Target, the Holliday junction nuclease RuvC (crossover junction endodeoxyribonuclease) from Deferribacterales: MIILGIDPGLNKTGVGVLKVDNKNLGYLHHFVIKTDPKESLVLRLKEITTGLSDIIKEFQPSYAAVEDIFYSVNIKSAILLGQTRGCIISTLVASGVEVMEYTALQIKKSVVGYGKADKEQVKKMVEMLLKIELRNTLNDASDALACAICLGLNLTNYTFGNLR
Starting binder, an 89-residue minibinder: VEIPDDEGVSEEEAVENASKLFFELLELVEKGKHSRERIEKYLKYVERLRDRAKESGKAGNRYYVLENQVDILREILAMPDFSNFFRRQ

Predicted starting complex, target first:
């Protein structure tokens, strides 16, 4: 089955695409959907939902994980991120994709082994687990792939129950 | 790489400590400053933690992160030249 991991961001939304085969996670693709900060919020959200809809049509994922908002330093940034997340989740739900949410802490603990891992540690672990190179890739894409790995690990535990 | 004494620490803390050492070990392997014996010793330790996590029931992410570390270490050990593992990246 195919799953998505999504790192929401109004400027840059990362999308990771994995194949789940029993307990094996295979890399398929990653994307970064970029928007122009000079455009209206409506147009930027349309670009994100259009880009995500195209990815859903191409890969037909069964599940998607969306990184949860933990907290933001700036109230305006938190509202914009919440609106962006809402559009992403609505697009997934309207397309029949099952949606899971994970905090950055949960993702880091699942991928790296502790919640205070830095971005380079996450990226390195993603590269090793998926057997890919990300040295010229935006952190948004590597964070999205980490989110997808977190989902894939939870699905294999739930589906098979053989690790209980 | 020195195997931690995990007596008196929580399973979550033991996994956190092991995961930090995992990255230290990877750095040494990348630089060619580690031996097969040290990697094998660390692998035994991580396998023990993984097996403990499995036996505890719903360990969830603790089991998977340790299993991922085991798999990576075994892949490194299967190579004739450990530095080749990092050149694939």
């Amino acid at each position: 089955m195919i799953i998505l991991g999504i790192d929401p961001g109004l400027n840059k939304t990362g999308v990771g695409v994995l194949k789940v085969d029993n307990k094996n996670l295979g890399y398929l693709h990653h994307f970064v959907i970029k928007t122009d900060p000079k455009e209206s919020l409506v147009l930027r959200l349309k670009e994100i939902t259009t880009g995500l809809s195209d990815i859903i049509k191409e890969f037909q994922p069964s599940y998607a994980a969306v990184e949860d908002i933990f907290y933001s330093v700036n109230i305006k940034s938190a509202i914009l991120l919440g609106q962006t997340r809402g559009c992403i989740i609505s697009t997934l739900v309207a397309s029949g994709v099952e949606v899971m949410e994970y905090t950055a802490l949960q993702i880091k603990k699942s991928v790296v082994g502790y919640g205070k891992a830095d971005k380079e540690q996450v990226k390195k672990m993603v590269e090793m687990l998926l057997k890919i190179e990300l040295r010229n890739t935006l952190n948004d894409a590597s964070d999205a792939l980490a989110c997808a790995i977190c989902l894939g690990l939870n699905l294999t535990n739930y589906t098979f129950g053989n690790l209980r | 790489v020195e195997i931690p004494d995990d007596e008196g620490v929580s399973e979550e803390e033991a996994v956190e400590n092991a995961s930090k050492l995992f990255f230290e070990l990877l750095e040494l392997v990348e630089k060619g400053k580690h031996s097969r014996e040290r990697i094998e010793k660390y692998l035994k330790y991580v396998e023990r933690l993984r097996d403990r996590a499995k036996e505890s029931g719903k360990a969830g992410n603790r089991y998977y992160v340790l299993e991922n570390q085991v798999d990576i270490l075994r892949e490194i050990l299967a190579m004739p030249d450990f530095s080749n593992f990092f050149r694939r990246q």

The site on the target has three parts: a loop and helix end running from K109 to Y114, a helix from Q121 to M128 that leads into a loop at K131 to E133, and a helix carrying L153, N154 and N157. The binder's helix 1 lies across the first two parts. Its helix 3 reaches all three, and helix 4 and the tail sit near M128 and K131. The surface is mixed, with greasy methionines and a leucine set among lysines and polar groups.

Every structure and every binding effect described here is computed, not measured, so whether any of these designs really binds is unknown. Each mutant is compared with the template, meaning the best design so far, and replaces it only if it is predicted to bind better.

Relative to the template, would three swaps together, E to D at position 16 and E to N at position 30 (both helix 1) plus G to M at position 57 (a loop), be expected to raise or lower binding to the target?

Result: Lower it, most likely; the template stays. The binder's E30 forms a salt bridge with the target's K124, and N30 makes no steady contact. D16 still rests on Y114, as E16 does, while M57 loses G57's faint contact with L163 and R164. Losing a charge that pairs with K124 may explain the drop, but the three swaps are not separated.

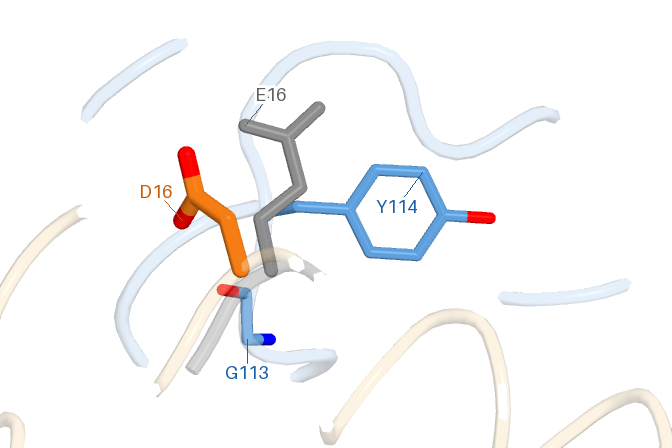
The E to D swap at position 16, with the old side chain gray, the new one orange and the target's G113 and Y114 blue. Only one of the repeated predictions is pictured each time, with dashes for its possible hydrogen bonds; the text follows the consensus of the predictions, so the two can differ.

My supervisor asked me to check this: is the mutant with Y to L at position 64, in helix 3, a better binder than the template?

Result: Yes, it's the better binder by prediction, and it becomes the template. Y64 packs on the target's L153 and N157 and hydrogen-bonds to N157, including its backbone. L64 keeps the packing and gives up those bonds. Nearby, the binder's Y63 now bonds to N157 and R62 to the backbone of G113, although S19 loses its bond to the backbone of V112. With only one swap made, the gain belongs to it; a nonpolar side chain probably suits L153.

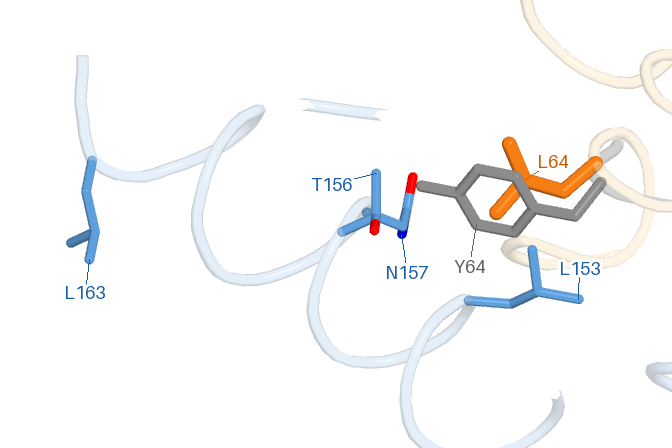
The Y to L swap at position 64, shown with the target's L153, T156, N157 and L163.

Does K to R at position 20, in helix 1, strengthen how the binder holds onto the target?

Result: No, predicted binding stays roughly where it was, and the template is kept. K20 lies against the target's Y114, and R20 does the same. Both side chains are long and positively charged, which probably makes them interchangeable here. The binder's R88 does end up near the target's K131, a like charge, but with no visible cost overall.

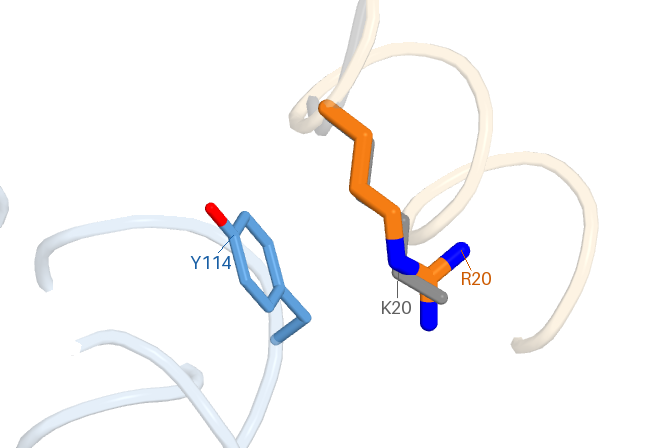
The K to R swap at position 20, shown with the target's Y114.

Rate this trio as a modification to the binder's binding: L to M at position 26 and E to D at position 27, both in helix 1, with R to F at position 88, in the tail loop.

Result: Beneficial, most likely, and all three are carried forward. The clearest new contact is at position 88: R88 touches nothing steadily, whereas F88 packs on the target's E127, M128, K131 and I132. M26 stays on M128 as L26 did, and position 27 has no steady contact either way. S19 also regains its bond to the backbone of V112. A large aromatic group in place of a positive charge near K131 plausibly helps, though the trio was tested only as a set.

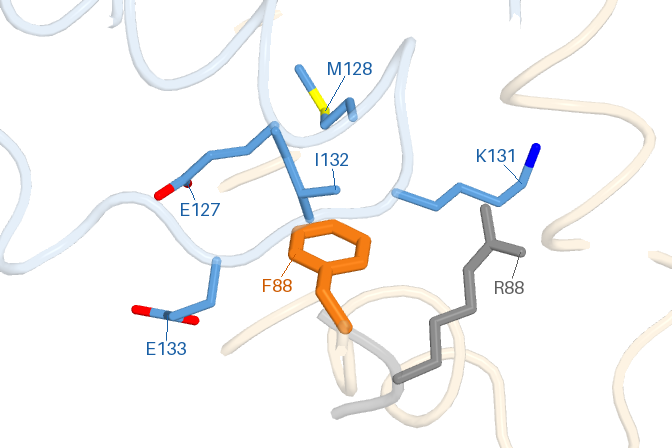
The R to F swap at position 88, with the old binder laid onto the new pose and the target's E127, M128, K131, I132 and E133 drawn.

Relative to the template, would E to F at position 16 and F to L at position 23 (helix 1), together with F to I at position 88 (tail), be expected to raise or lower binding?

Result: Lower it, most likely, and by a large margin; the template stays. F23 packs on the target's V112, Q121, K124 and M125, and L23 loses V112. F88 covers four residues, while I88 touches only E133. F16 remains on Y114. Smaller side chains at 23 and 88 probably cover less surface, but the shares of blame are unknown.

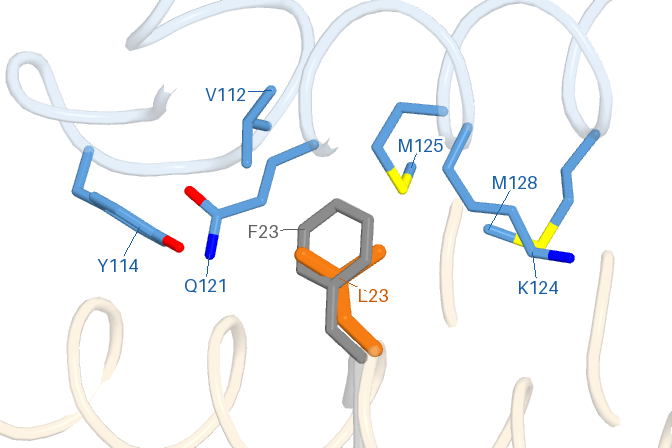
The F to L swap at position 23, shown with the target's V112, Y114, Q121, K124, M125 and M128.

Is the mutant with N to Q at position 61, in helix 3, a better binder than the template?

Result: No, they're on par by prediction, so the template stays. N61 packs on the target's S110 and hydrogen-bonds to it. Q61 gives up that bond but packs on both K109 and S110, and the binder's V65 loses touch with V112. Q is a slightly longer version of the same polar group, so the trade may simply come out even.

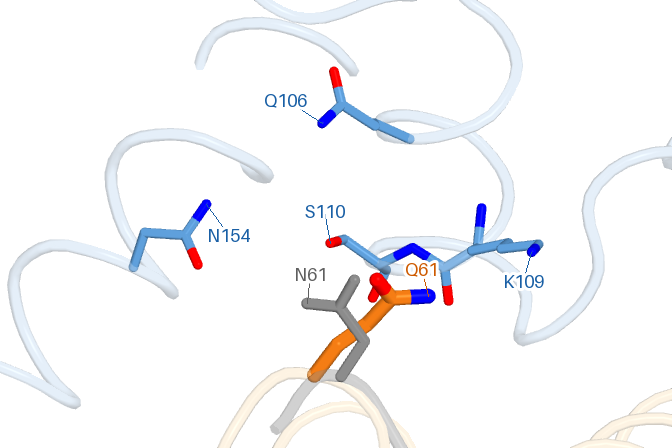
The N to Q swap at position 61, shown with the target's Q106, K109, S110 and N154.

Does the same N to Q at position 61 strengthen the hold when joined by K to R at position 20 and M to K at position 79, a loop residue?

Result: No, predicted binding again stays roughly where it was, and the template is unchanged. R20 still lies on the target's Y114, Q61 again packs on K109 and S110, and position 79 has no steady contact before or after. This fits the two earlier tests, in which the swaps at 20 and 61 were each neutral alone.

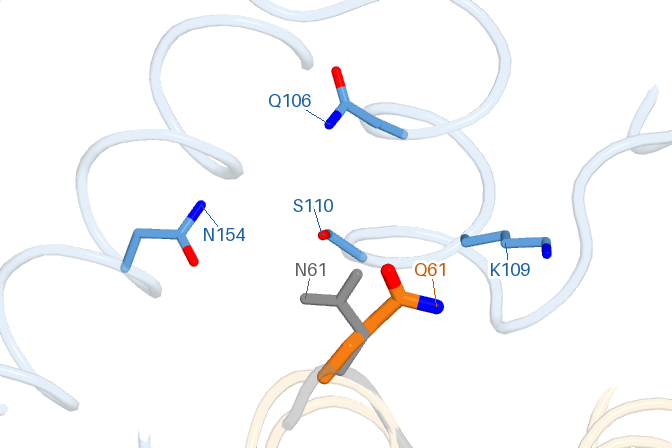
The N to Q swap at position 61 in the triple mutant, shown with the target's Q106, K109, S110 and N154.

Rate this set: E to I at position 30 (helix 1), Q to A at position 69 (helix 3) and F to L at position 85 (helix 4).

Result: Harmful, most likely, and strongly so; the template stays. In the template, E30 pairs with the target's K124, F85 packs on M128 and Q69 only grazes V112. The mutant's placement on the target is too uncertain for its new contacts to be read. Losing the charge opposite K124 may contribute, but the set cannot be untangled.

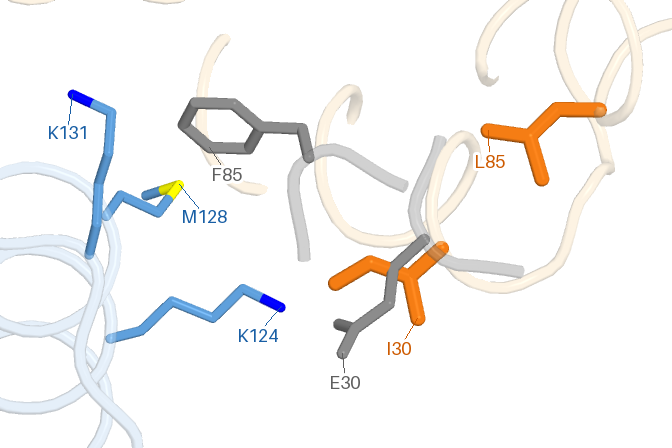
The E to I swap at position 30 and the F to L swap at position 85, with the mutant laid onto the earlier design's pose and the target's K124, M128 and K131 drawn.

Relative to the template, would R to K at position 36 (helix 2), E to N at position 75 (helix 3) and F to R at position 88 (tail) be expected to raise or lower binding?

Result: Lower it, most likely, by a large margin; the template stays. E75's salt bridge with the target's K131 shrinks to a glancing contact from N75. F88's broad packing shrinks to a light touch on I132 from R88. Position 36 contacts nothing in either design. Removing a negative charge and adding a positive one near K131 probably hurts, though the two changes came together.

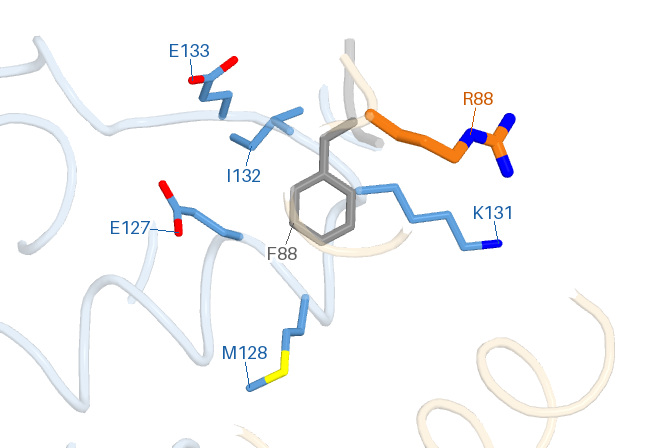
The F to R swap at position 88, shown with the target's E127, M128, K131, I132 and E133.

Is the mutant with K to A at position 44, in helix 2, a better binder than the template?

Result: No, they're on par by prediction, and the template stays. Neither K44 nor A44 has a steady contact with the target, so a neutral result is unsurprising.

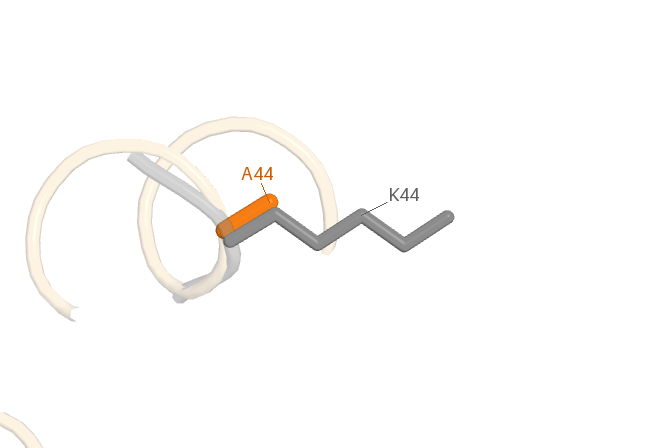
The K to A swap at position 44, where no target residue is close enough to be drawn.

Does F to D at position 23, in helix 1, strengthen how the binder holds onto the target?

Result: No, predicted binding gets much weaker, and the template stays. F23 packs on the target's V112, Q121, K124 and M125. With D23 the binder can no longer be placed with confidence, so no new contacts can be read. This swap stands alone, so the loss is its own. A small charged group probably cannot replace a large nonpolar one here, even with K124 nearby.

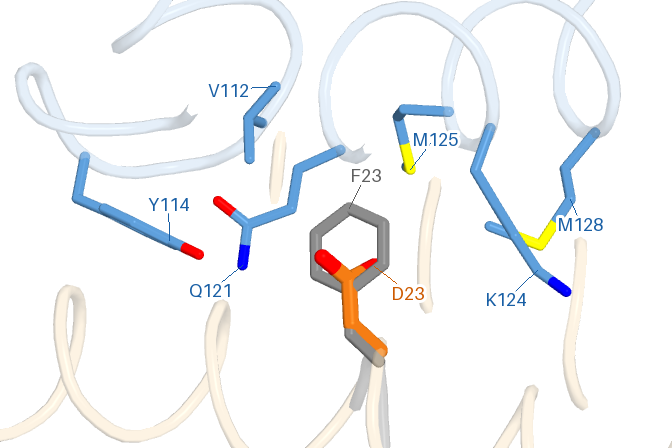
The F to D swap at position 23, with the mutant laid onto the earlier design's pose and the target's V112, Y114, Q121, K124, M125 and M128 drawn.

Rate this combination: D to E at position 27 (helix 1), E to S at position 75 (helix 3) and F to W at position 86 (helix 4).

Result: Harmful, most likely, to a large degree; the template stays. S75 has no steady contact, so the salt bridge with the target's K131 is gone. F86 packs on K124 and M128, but W86 only grazes them, and the unchanged F88 loses E127 and M128. E27 gains just a faint touch on K124. The missing charge at 75 is a likely factor, not a proven one.

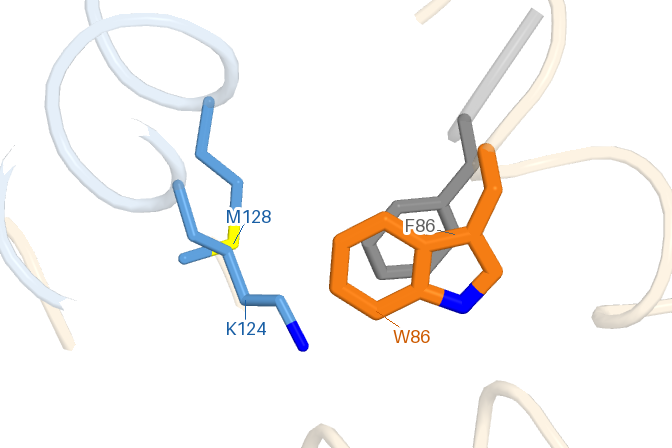
The F to W swap at position 86, shown with the target's K124 and M128.

Relative to the template, would S to T at position 19 (helix 1), E to L at position 75 (helix 3) and Q to K at position 89 (the tail's last residue) be expected to raise or lower binding?

Result: Lower it, most likely, and by a lot; the template stays. In the template, S19 packs on the target's G113 and Y114 and bonds to the backbone of V112, E75 pairs with K131, and Q89 shares a backbone-to-backbone hydrogen bond with E133. The mutant has no dependable pose to compare. L75 cannot pair with K131, which may matter, but no single swap can be blamed.

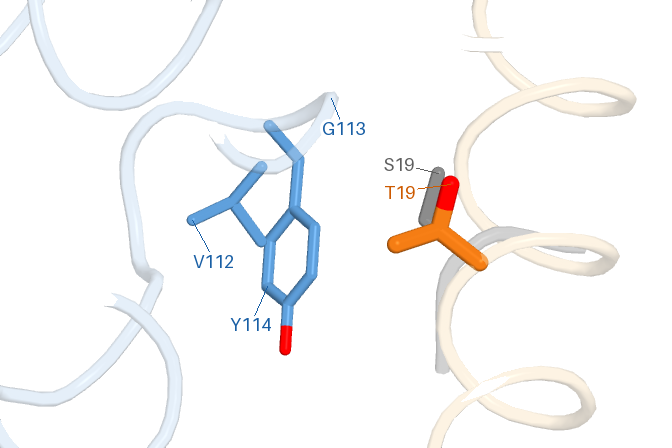
The S to T swap at position 19, shown with the target's V112, G113 and Y114.

Is the mutant with K to E at position 54 (helix 2), N to L at position 61 (helix 3) and F to R at position 88 (tail) a better binder than the template?

Result: No, it's a poorer binder by prediction, and the template stays. R88 has no steady contact where F88 packs on four target residues. L61 leaves S110 and packs on L153 and N154 instead, while position 54 loses a faint touch on R164. The lost aromatic packing at 88 is a reasonable suspect, but the swaps were tested together.

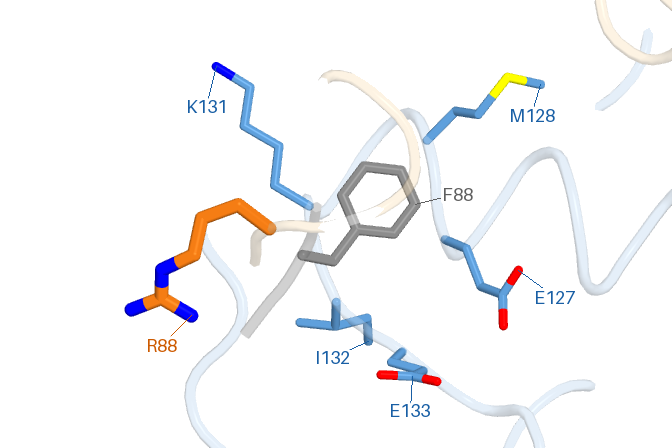
The F to R swap at position 88 in this mutant, shown with the target's E127, M128, K131, I132 and E133.

Does F to M at position 23 (helix 1), with I to V at position 39 (helix 2) and L to F at position 66 (helix 3), strengthen the hold on the target?

Result: Yes, it is predicted to strengthen binding, and all three swaps enter the template. M23 keeps the target's V112, Q121 and K124, gives up M125, and adds Y114 and M128. Positions 39 and 66 have no steady contact before or after. N61 now bonds to N154 instead of S110. A long nonpolar side chain evidently can serve at 23, though the gain belongs to the trio.

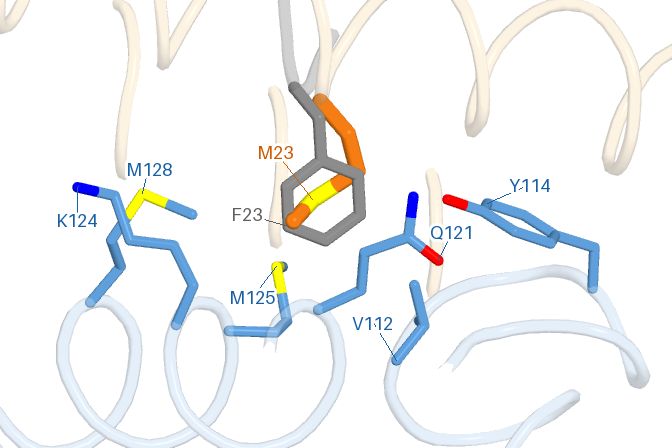
The F to M swap at position 23, shown with the target's V112, Y114, Q121, K124, M125 and M128.

Rate this set: M to K at position 23 (helix 1), with R to Q at position 62 and D to N at position 71 (both helix 3).

Result: Harmful, most likely, and severely; the template stays. M23 packs on five target residues, and R62 packs on K109 and bonds to the backbone of K109 and G113. The mutant's pose is too uncertain to show what replaces them. K23 would bring a positive charge toward K124, a plausible problem, but Q62 may share the blame.

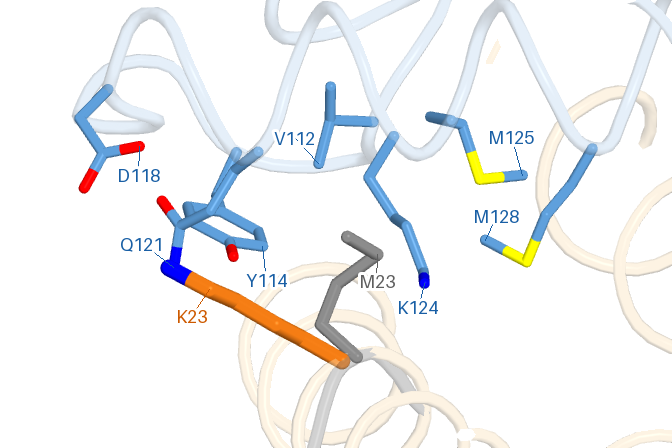
The M to K swap at position 23, with the mutant laid onto the earlier design's pose and the target's V112, Y114, D118, Q121, K124, M125 and M128 drawn.

Relative to the template, would K to R at position 20 and E to Q at position 30 (helix 1), with E to A at position 67 (helix 3), be expected to raise or lower binding?

Result: Lower it, most likely, by a large margin; the template stays. Q30 only grazes the target's K124 and M128, so E30's salt bridge with K124 is lost. R20 still lies on Y114, and position 67 has no steady contact either way. Losing the charge at 30 is the likeliest reason, since the swap at 20 was neutral alone in an earlier template.

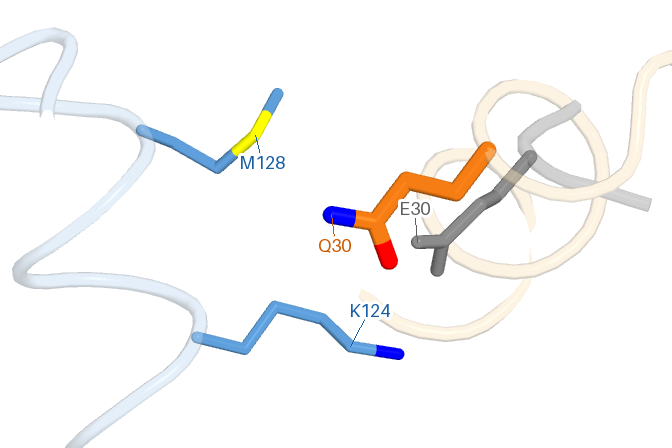
The E to Q swap at position 30, shown with the target's K124 and M128.

Is the mutant with E to L at position 16 and M to D at position 23 (helix 1), plus R to Y at position 62 (helix 3), a better binder than the template?

Result: No, it's a much poorer binder by prediction, and the template stays. The binder settles in a different pose, so contacts cannot be matched one to one. D23 forms a salt bridge with the target's K109, L16 barely reaches F160, and Y62 packs on L153. The new salt bridge evidently does not make up for what is lost, but the three swaps are not separated.

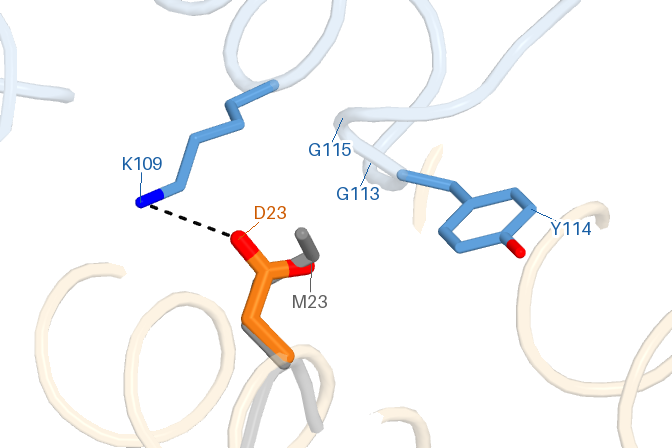
The M to D swap at position 23, with the old binder laid onto the new pose and the target's K109, G113, Y114 and G115 drawn.

The overall best is therefore the template that gained M23, V39 and F66, on top of L64, M26, D27 and F88. It is predicted to bind far better than the starting design.

Final binder: VEIPDDEGVSEEEAVENASKLFMELMDLVEKGKHSRERVEKYLKYVERLRDRAKESGKAGNRYLVFENQVDILREILAMPDFSNFFRFQ

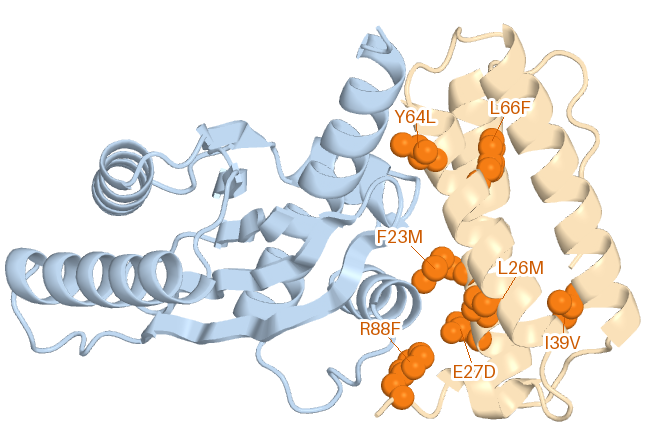
The whole final complex, with the target pale blue, the binder pale orange and the side chains that differ from the start as orange spheres.

What does this target want from a binder? The predictions favor a large nonpolar side chain at position 23, facing V112, Q121 and K124. F and M both serve there, D alone is strongly harmful, and L and K appear only in losing sets. At position 88, they favor F over R or I beside M128, K131 and I132, although every test there was a combination. L at position 64 is the clearest single gain, set against L153.

Negative charge is favored opposite the target's lysines: E30 for K124 and E75 for K131. Every set that replaced either one lost, though none isolates it. Keeping S19, R62, F85 and F86 is also the cautious choice, since each was changed only in losing sets. Position 20 accepts K or R, position 61 accepts N or Q, and position 44, away from the target, tolerates A. Above all, the predictions advise against putting charge at position 23 or giving up the acids that face K124 and K131.